The target is antibiotic biosynthesis monooxygenase from Mycobacterium: MPVTVLLELKFKPDEVSAARELMGRTLEVTRAFEGNLQTDVLVDEDDEAHWIIYEVWDSVEHDEAYRAFRAGEGKVTQLPPLLAAPPVKTRYVTSDI

The starting binder is a 63-residue minibinder: QLSDEELIEEIVREMVEPDPEYRRYARSFLEYYMRENPGASEEELRRRLIRFFRFFGFPLRPQ

Computed backbone of the complex, before any changes:
Amino acid sequence: MPVTVLLELKFKPDEVSAARELMGRTLEVTRAFEGNLQTDVLVDEDDEAHWIIYEVWDSVEHDEAYRAFRAGEGKVTQLPPLLAAPPVKTRYVTSDI
Amino acid sequence: QLSDEELIEEIVREMVEPDPEYRRYARSFLEYYMRENPGASEEELRRRLIRFFRFFGFPLRPQ
């Protein structure tokens, strides 16, 4: 069963250009990762430093395998210094409503 | 009365293991947060650092 993940990122305002470059490279790997069905960057129209990464994974297990990759070999060490706040990750299932 | 720098170093020493990389992440975050939130209490600073570290899976020292 596919799952949707929203990853909220708040960048330091003077780091937005660096964030765009880093996340452009980072999300290429995400989009190619087994089970990634969709990955979009949504930028708050009122705050270019406030993003939602919208992700759809083929299963919970695929999402969890990707997170494990990023916690280990795929760690993005350049990301933490760019952030103004702790990221927030929330996972959802699609309702049949 | 601790300066901002002294408060940051106290929090980092108490909460983050003595790894230069993790301590650099913690300092960078706290420095920025304090600048943007000058009224933030020490309790709020510690809570925000915990959330930041937990997201990345970075180790925290027991209190």

The site is largely nonpolar. It centres on target Leu79, Pro80, Pro81 and the loop from Leu83 to Pro87, with Leu7 and Lys12 alongside. The binder meets it mainly through helices 2 and 3. All structures and binding effects here are computed, and none has been tested by experiment. Each design is built on and compared with the current lead, initially the starting binder.

Q: What does p.Glu21Asp/p.Phe56Leu do to affinity for the target?

A: It lowers predicted affinity. Binder Glu21 in helix 2 only grazes target Thr77, whereas Phe56 in helix 3 rests against target Leu79, Pro80, Leu83 and Pro87. The variant cannot be placed reliably. Leucine may cover that patch less well, but the two effects are not separated.

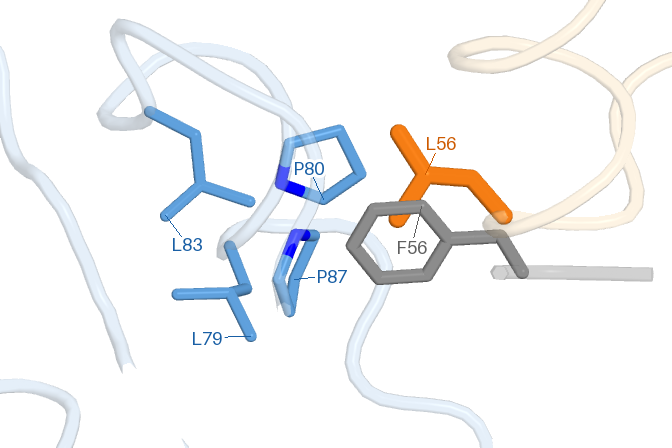
p.Phe56Leu near target Leu79, Pro80, Leu83 and Pro87, with the old side chain gray, the new one orange and target residues blue. These views use one predicted model apiece and draw its polar contacts as dashes; the text follows the consensus of the predictions, so the two can differ.

Q: Does binding go down after p.Tyr32Asp?

A: Yes, it is predicted to fall. Binder Tyr32 in helix 2 lies against target Lys12 and Ala84, and no dependable bound arrangement emerges with aspartate. A carboxylate may be costly to strip of water beside the nonpolar alanine.

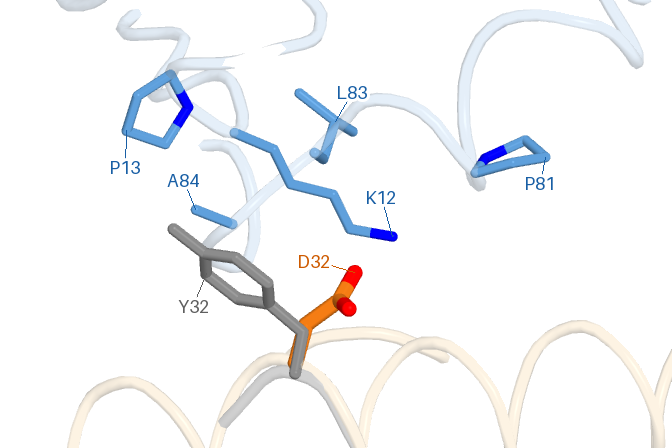
p.Tyr32Asp overlaid on the earlier pose, near target Lys12, Pro13 and Ala84.

Q: Would you expect p.Glu10Ala/p.Ala26Gly to destabilise the complex?

A: Yes, the modelled complex is less stable, and its geometry is uncertain. Neither binder Glu10 in helix 1 nor Ala26 in helix 2 consistently touches the target, so contacts do not explain this. Glycine may loosen helix 2.

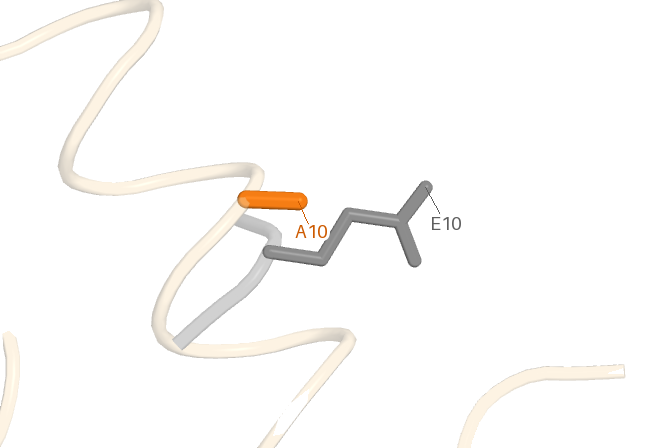
p.Glu10Ala, with no target residue near enough to draw.

Q: How does p.Tyr25Leu/p.Arg51Glu affect affinity?

A: It raises predicted affinity, and this design becomes the current lead. In helix 2, binder Leu25 keeps tyrosine's packing against target Pro80 and Pro81 but gives up its hydrogen bond to the Thr77 backbone. In helix 3, binder Glu51 touches target Pro86 as arginine does. Leucine suits nonpolar proline rings and the hydrogen bond appears dispensable, though neither substitution can be credited alone.

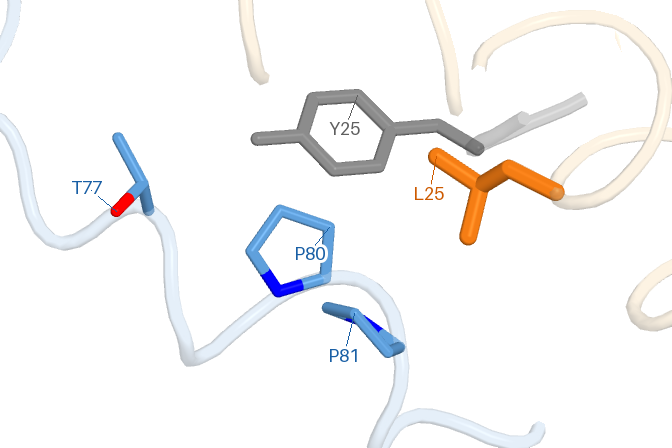
p.Tyr25Leu beside target Thr77, Pro80 and Pro81.

Q: Is binding weaker with p.Tyr32Ile/p.Phe56Tyr?

A: Yes, it is predicted to be much weaker. The binder trades a ring for a branched chain beside target Lys12 and Ala84, and adds a hydroxyl at the patch around target Leu79 and Leu83. Without a trustworthy pose, either could be responsible.

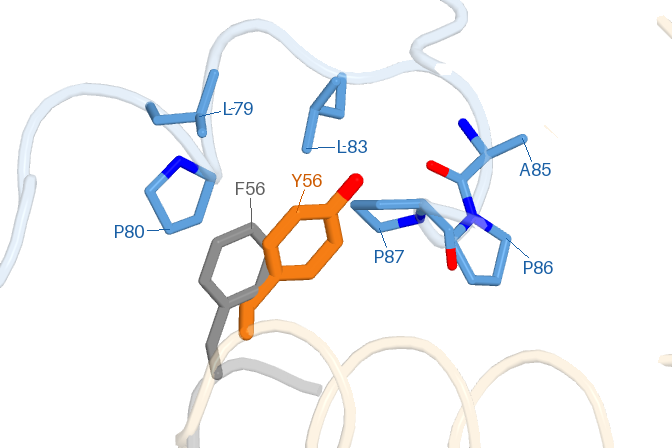
p.Phe56Tyr overlaid on the earlier pose, near target Leu79, Pro80, Leu83 and Pro87.

Q: Would p.Phe56Tyr alone destabilise the complex?

A: Yes, predicted stability drops sharply, and the binder finds no convincing placement. The added hydroxyl is therefore enough for a large loss, probably because the target's leucines and prolines offer it no good hydrogen-bond partner, or too little room.

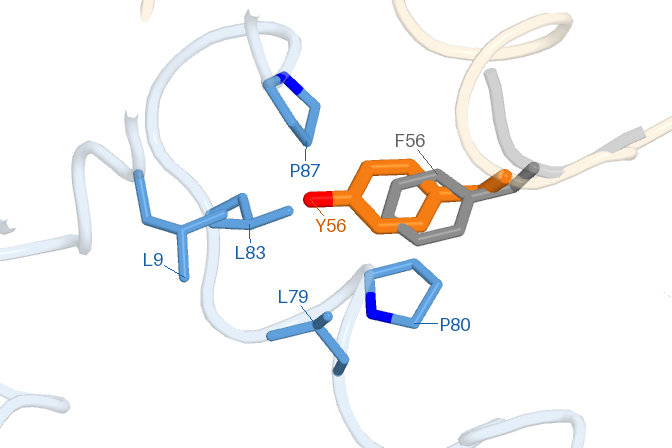
p.Phe56Tyr overlaid on the earlier pose, near target Leu9, Leu79, Pro80, Leu83 and Pro87.

Q: What happens to affinity with p.Phe29Trp?

A: Computed affinity falls steeply. Binder Phe29 in helix 2 sits against target Ala85 and Pro86. The larger indole may not fit against this loop, although the variant's pose is too uncertain to confirm that.

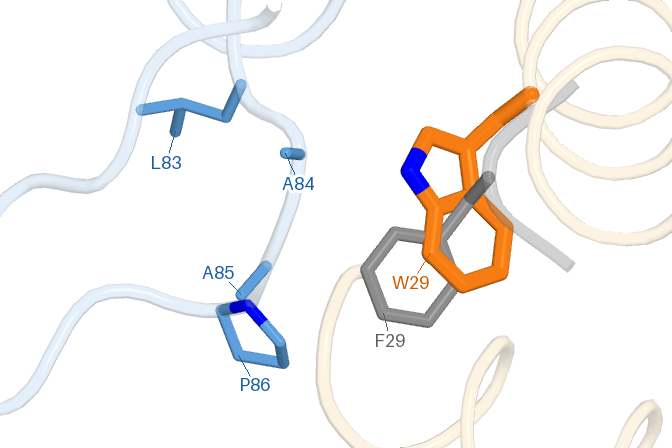
p.Phe29Trp beside target Leu83, Ala84, Ala85 and Pro86.

Q: Does p.Leu25Ile/p.Phe55Leu reduce binding?

A: Yes, a large reduction is predicted, with no reliable pose. In the current lead, Leu25 meets target Pro80 and Pro81, while Phe55 in helix 3 meets target Leu7 and Pro87. Altered branching at the first position or shorter reach at the second could spoil that packing.

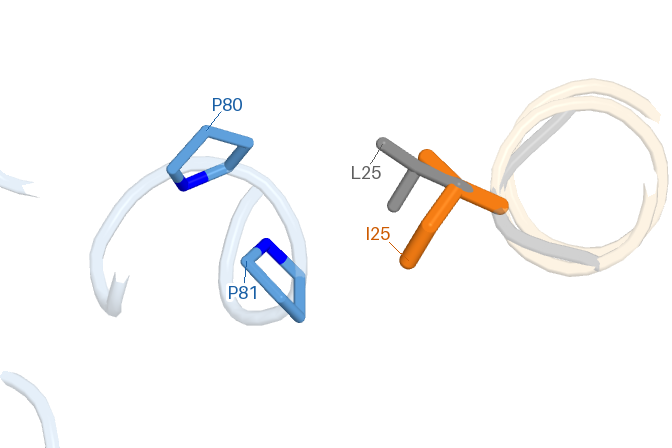
p.Leu25Ile overlaid on the earlier pose, near target Pro80 and Pro81.

Q: Should p.Phe52Leu make the complex less stable?

A: No, it is predicted to stabilise it, and the substitution is kept. Binder Phe52 in helix 3 touches target Pro80, Leu83 and Pro86, whereas leucine touches only Pro86. Lost contacts do not explain a gain, but perhaps the smaller side chain lets its neighbours settle better.

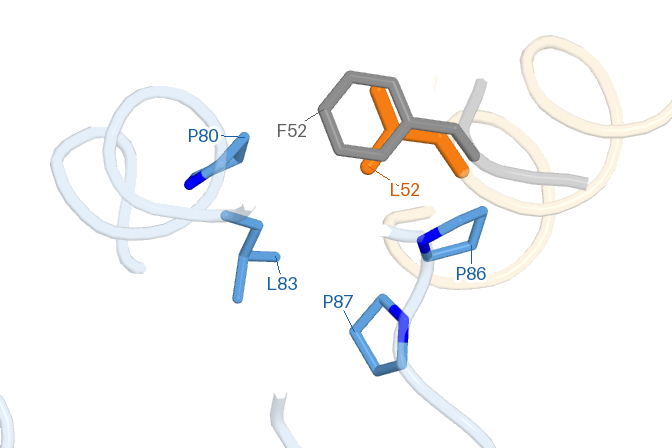
p.Phe52Leu beside target Pro80, Leu83, Pro86 and Pro87.

Q: What does p.Phe29Leu/p.Leu52Ile do to affinity?

A: It greatly lowers predicted affinity. Both binder positions bear on target Pro86 in the current lead, and Phe29 also reaches target Ala85. The variant's placement is unresolved. Either removing the ring or moving the branch could disturb the fit.

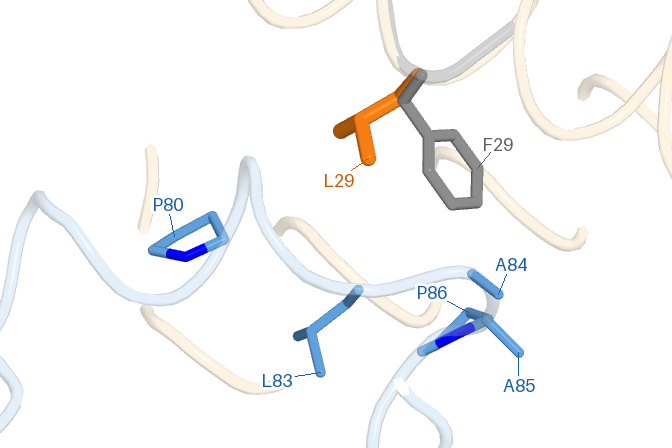
p.Phe29Leu overlaid on the earlier pose, near target Ala84, Ala85 and Pro86.

Q: Does binding decline with p.Leu52Ile by itself?

A: Yes, modelled binding declines severely, again without a credible pose. Isoleucine branches closer to the backbone than leucine, which may crowd helix 3 or misdirect the side chain near target Pro86. Since this substitution suffices for a large loss, the effect of p.Phe29Leu remains unknown.

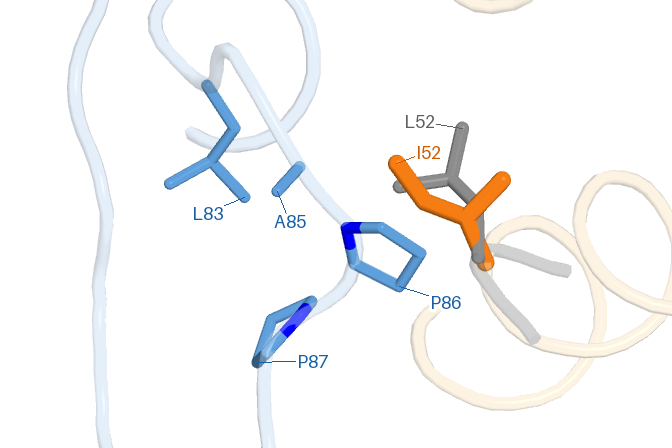
p.Leu52Ile beside target Leu83, Ala85, Pro86 and Pro87.

Q: Would you expect p.Arg48Lys/p.Phe56His to destabilise the complex?

A: Yes, strong destabilisation is predicted. Binder Lys48 in helix 3 preserves arginine's contact with target Pro86. Binder His56 still meets target Leu79 and Pro80 but loses Leu83 and Pro87. The smaller, more polar ring is the likelier cause, though it is not tested alone.

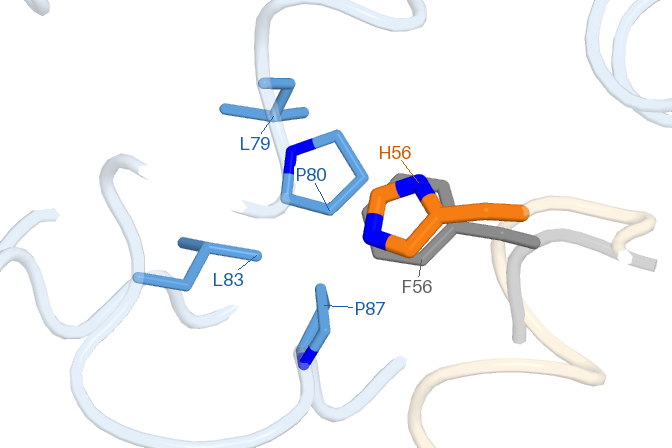
p.Phe56His beside target Leu79, Pro80, Leu83 and Pro87.

Q: How does affinity respond to p.Arg48Asn?

A: Predicted affinity rises, and Asn48 joins the current lead. Both side chains touch target Pro86, so the contacts leave the gain unexplained. A short, neutral residue may be easier to hold beside proline than a long, charged one.

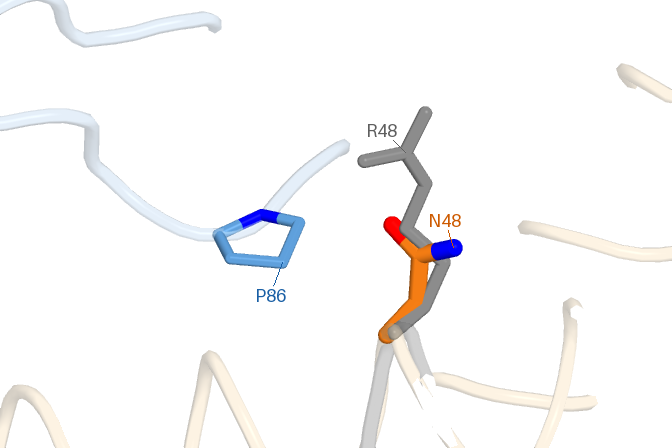
p.Arg48Asn beside target Pro86.

Q: Does binding go down when p.Tyr32Asp is made in this lead?

A: Yes, predicted binding falls a long way. Binder Asp32 stays against target Lys12 and forms a salt bridge with it, while binder Ser28 gains a hydrogen bond to the same lysine. However, position 32 loses contact with target Ala84. The polar gains apparently cannot repay the lost packing and the cost of partly burying a charge.

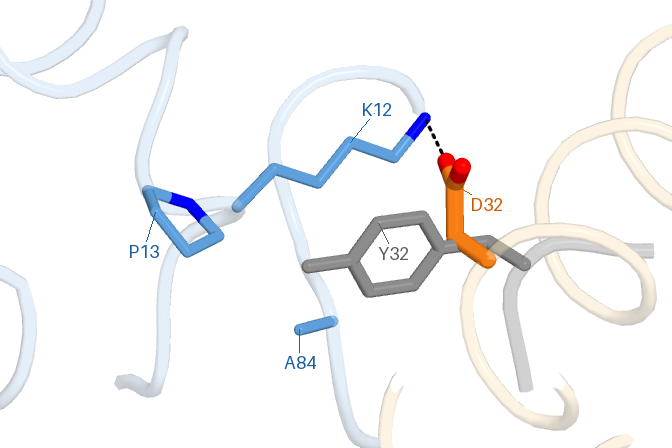
p.Tyr32Asp beside target Lys12, Pro13 and Ala84.

Q: Is p.Tyr32Met/p.Phe58Tyr likely to destabilise the complex?

A: Yes, computed stability decreases. Binder Met32 retains target Lys12 and Ala84 and adds Pro13. Binder loop residue 58 still touches target Pro80, and binder Ser28 gains its hydrogen bond to target Lys12. These contacts do not account for the loss, which might reflect methionine's flexibility or the new hydroxyl.

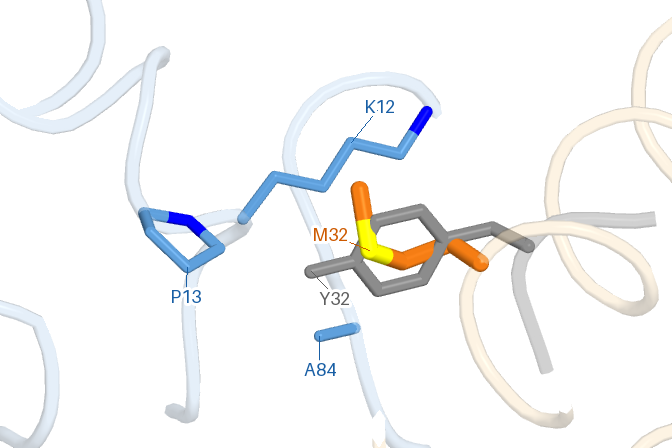
p.Tyr32Met beside target Lys12, Pro13 and Ala84.

Q: What does p.Glu17Pro/p.Tyr32Ala do to affinity?

A: It greatly raises predicted affinity, and both substitutions are kept. Binder Ala32 still touches target Lys12 and Ala84. Nearby on the binder, Ser28 gains the hydrogen bond to target Lys12, Phe29 reaches target Ala84, and Glu36 meets target Pro13. Alanine may let helix 2 sit closer. Binder position 17 makes no lasting contact before or after, but proline could stiffen its loop, so the credit cannot be divided.

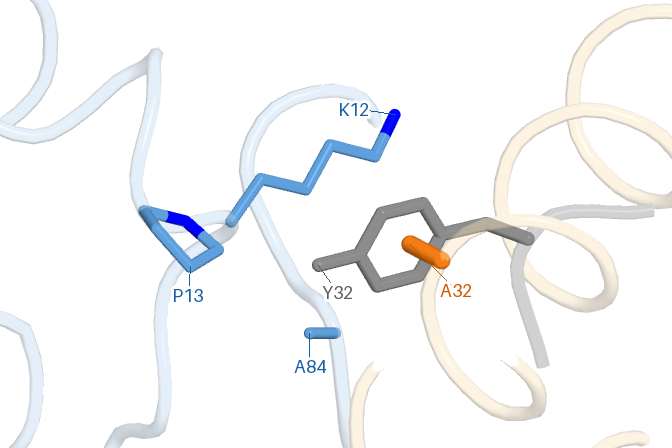
p.Tyr32Ala beside target Lys12, Pro13 and Ala84.

The best design overall carries p.Glu17Pro/p.Tyr25Leu/p.Tyr32Ala/p.Arg48Asn/p.Arg51Glu/p.Phe52Leu. It has a confidently modelled interface and is predicted to bind far better than the starting binder.

Its sequence is: QLSDEELIEEIVREMVPPDPEYRRLARSFLEAYMRENPGASEEELRRNLIELFRFFGFPLRPQ

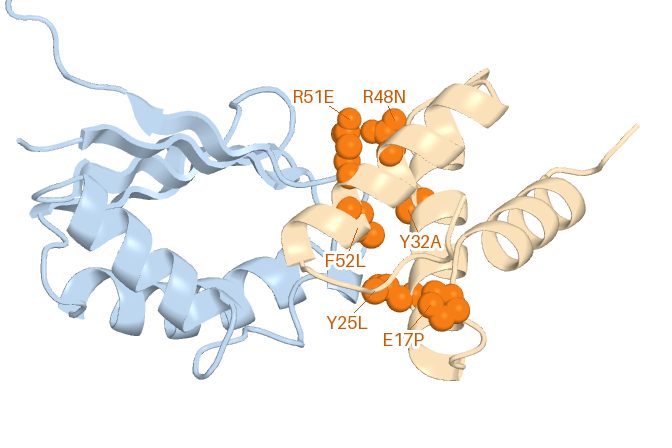
The final complex, with the target pale blue, the binder pale orange and side chains that differ from the start as orange spheres.

Against this target, the predictions favor a closely fitted nonpolar face. Binder Phe56 covers target Leu79, Pro80, Leu83 and Pro87. Phenylalanine also stays at binder position 29 against target Ala84 to Pro86, at 55 against Leu7 and Pro87, and at 58 against Pro80, although 55 and 58 are varied only in pairs. Beside target Pro86, the preferred binder residues are Leu52 and the short, neutral Asn48.

Paired substitutions support binder Leu25 with Glu51, both against target prolines, and a small Ala32 with Pro17, an arrangement in which binder Ser28 hydrogen-bonds to target Lys12. The predictions argue against a more polar ring at binder position 56, tryptophan at 29, isoleucine at 52 and aspartate at 32, even when that aspartate forms a salt bridge.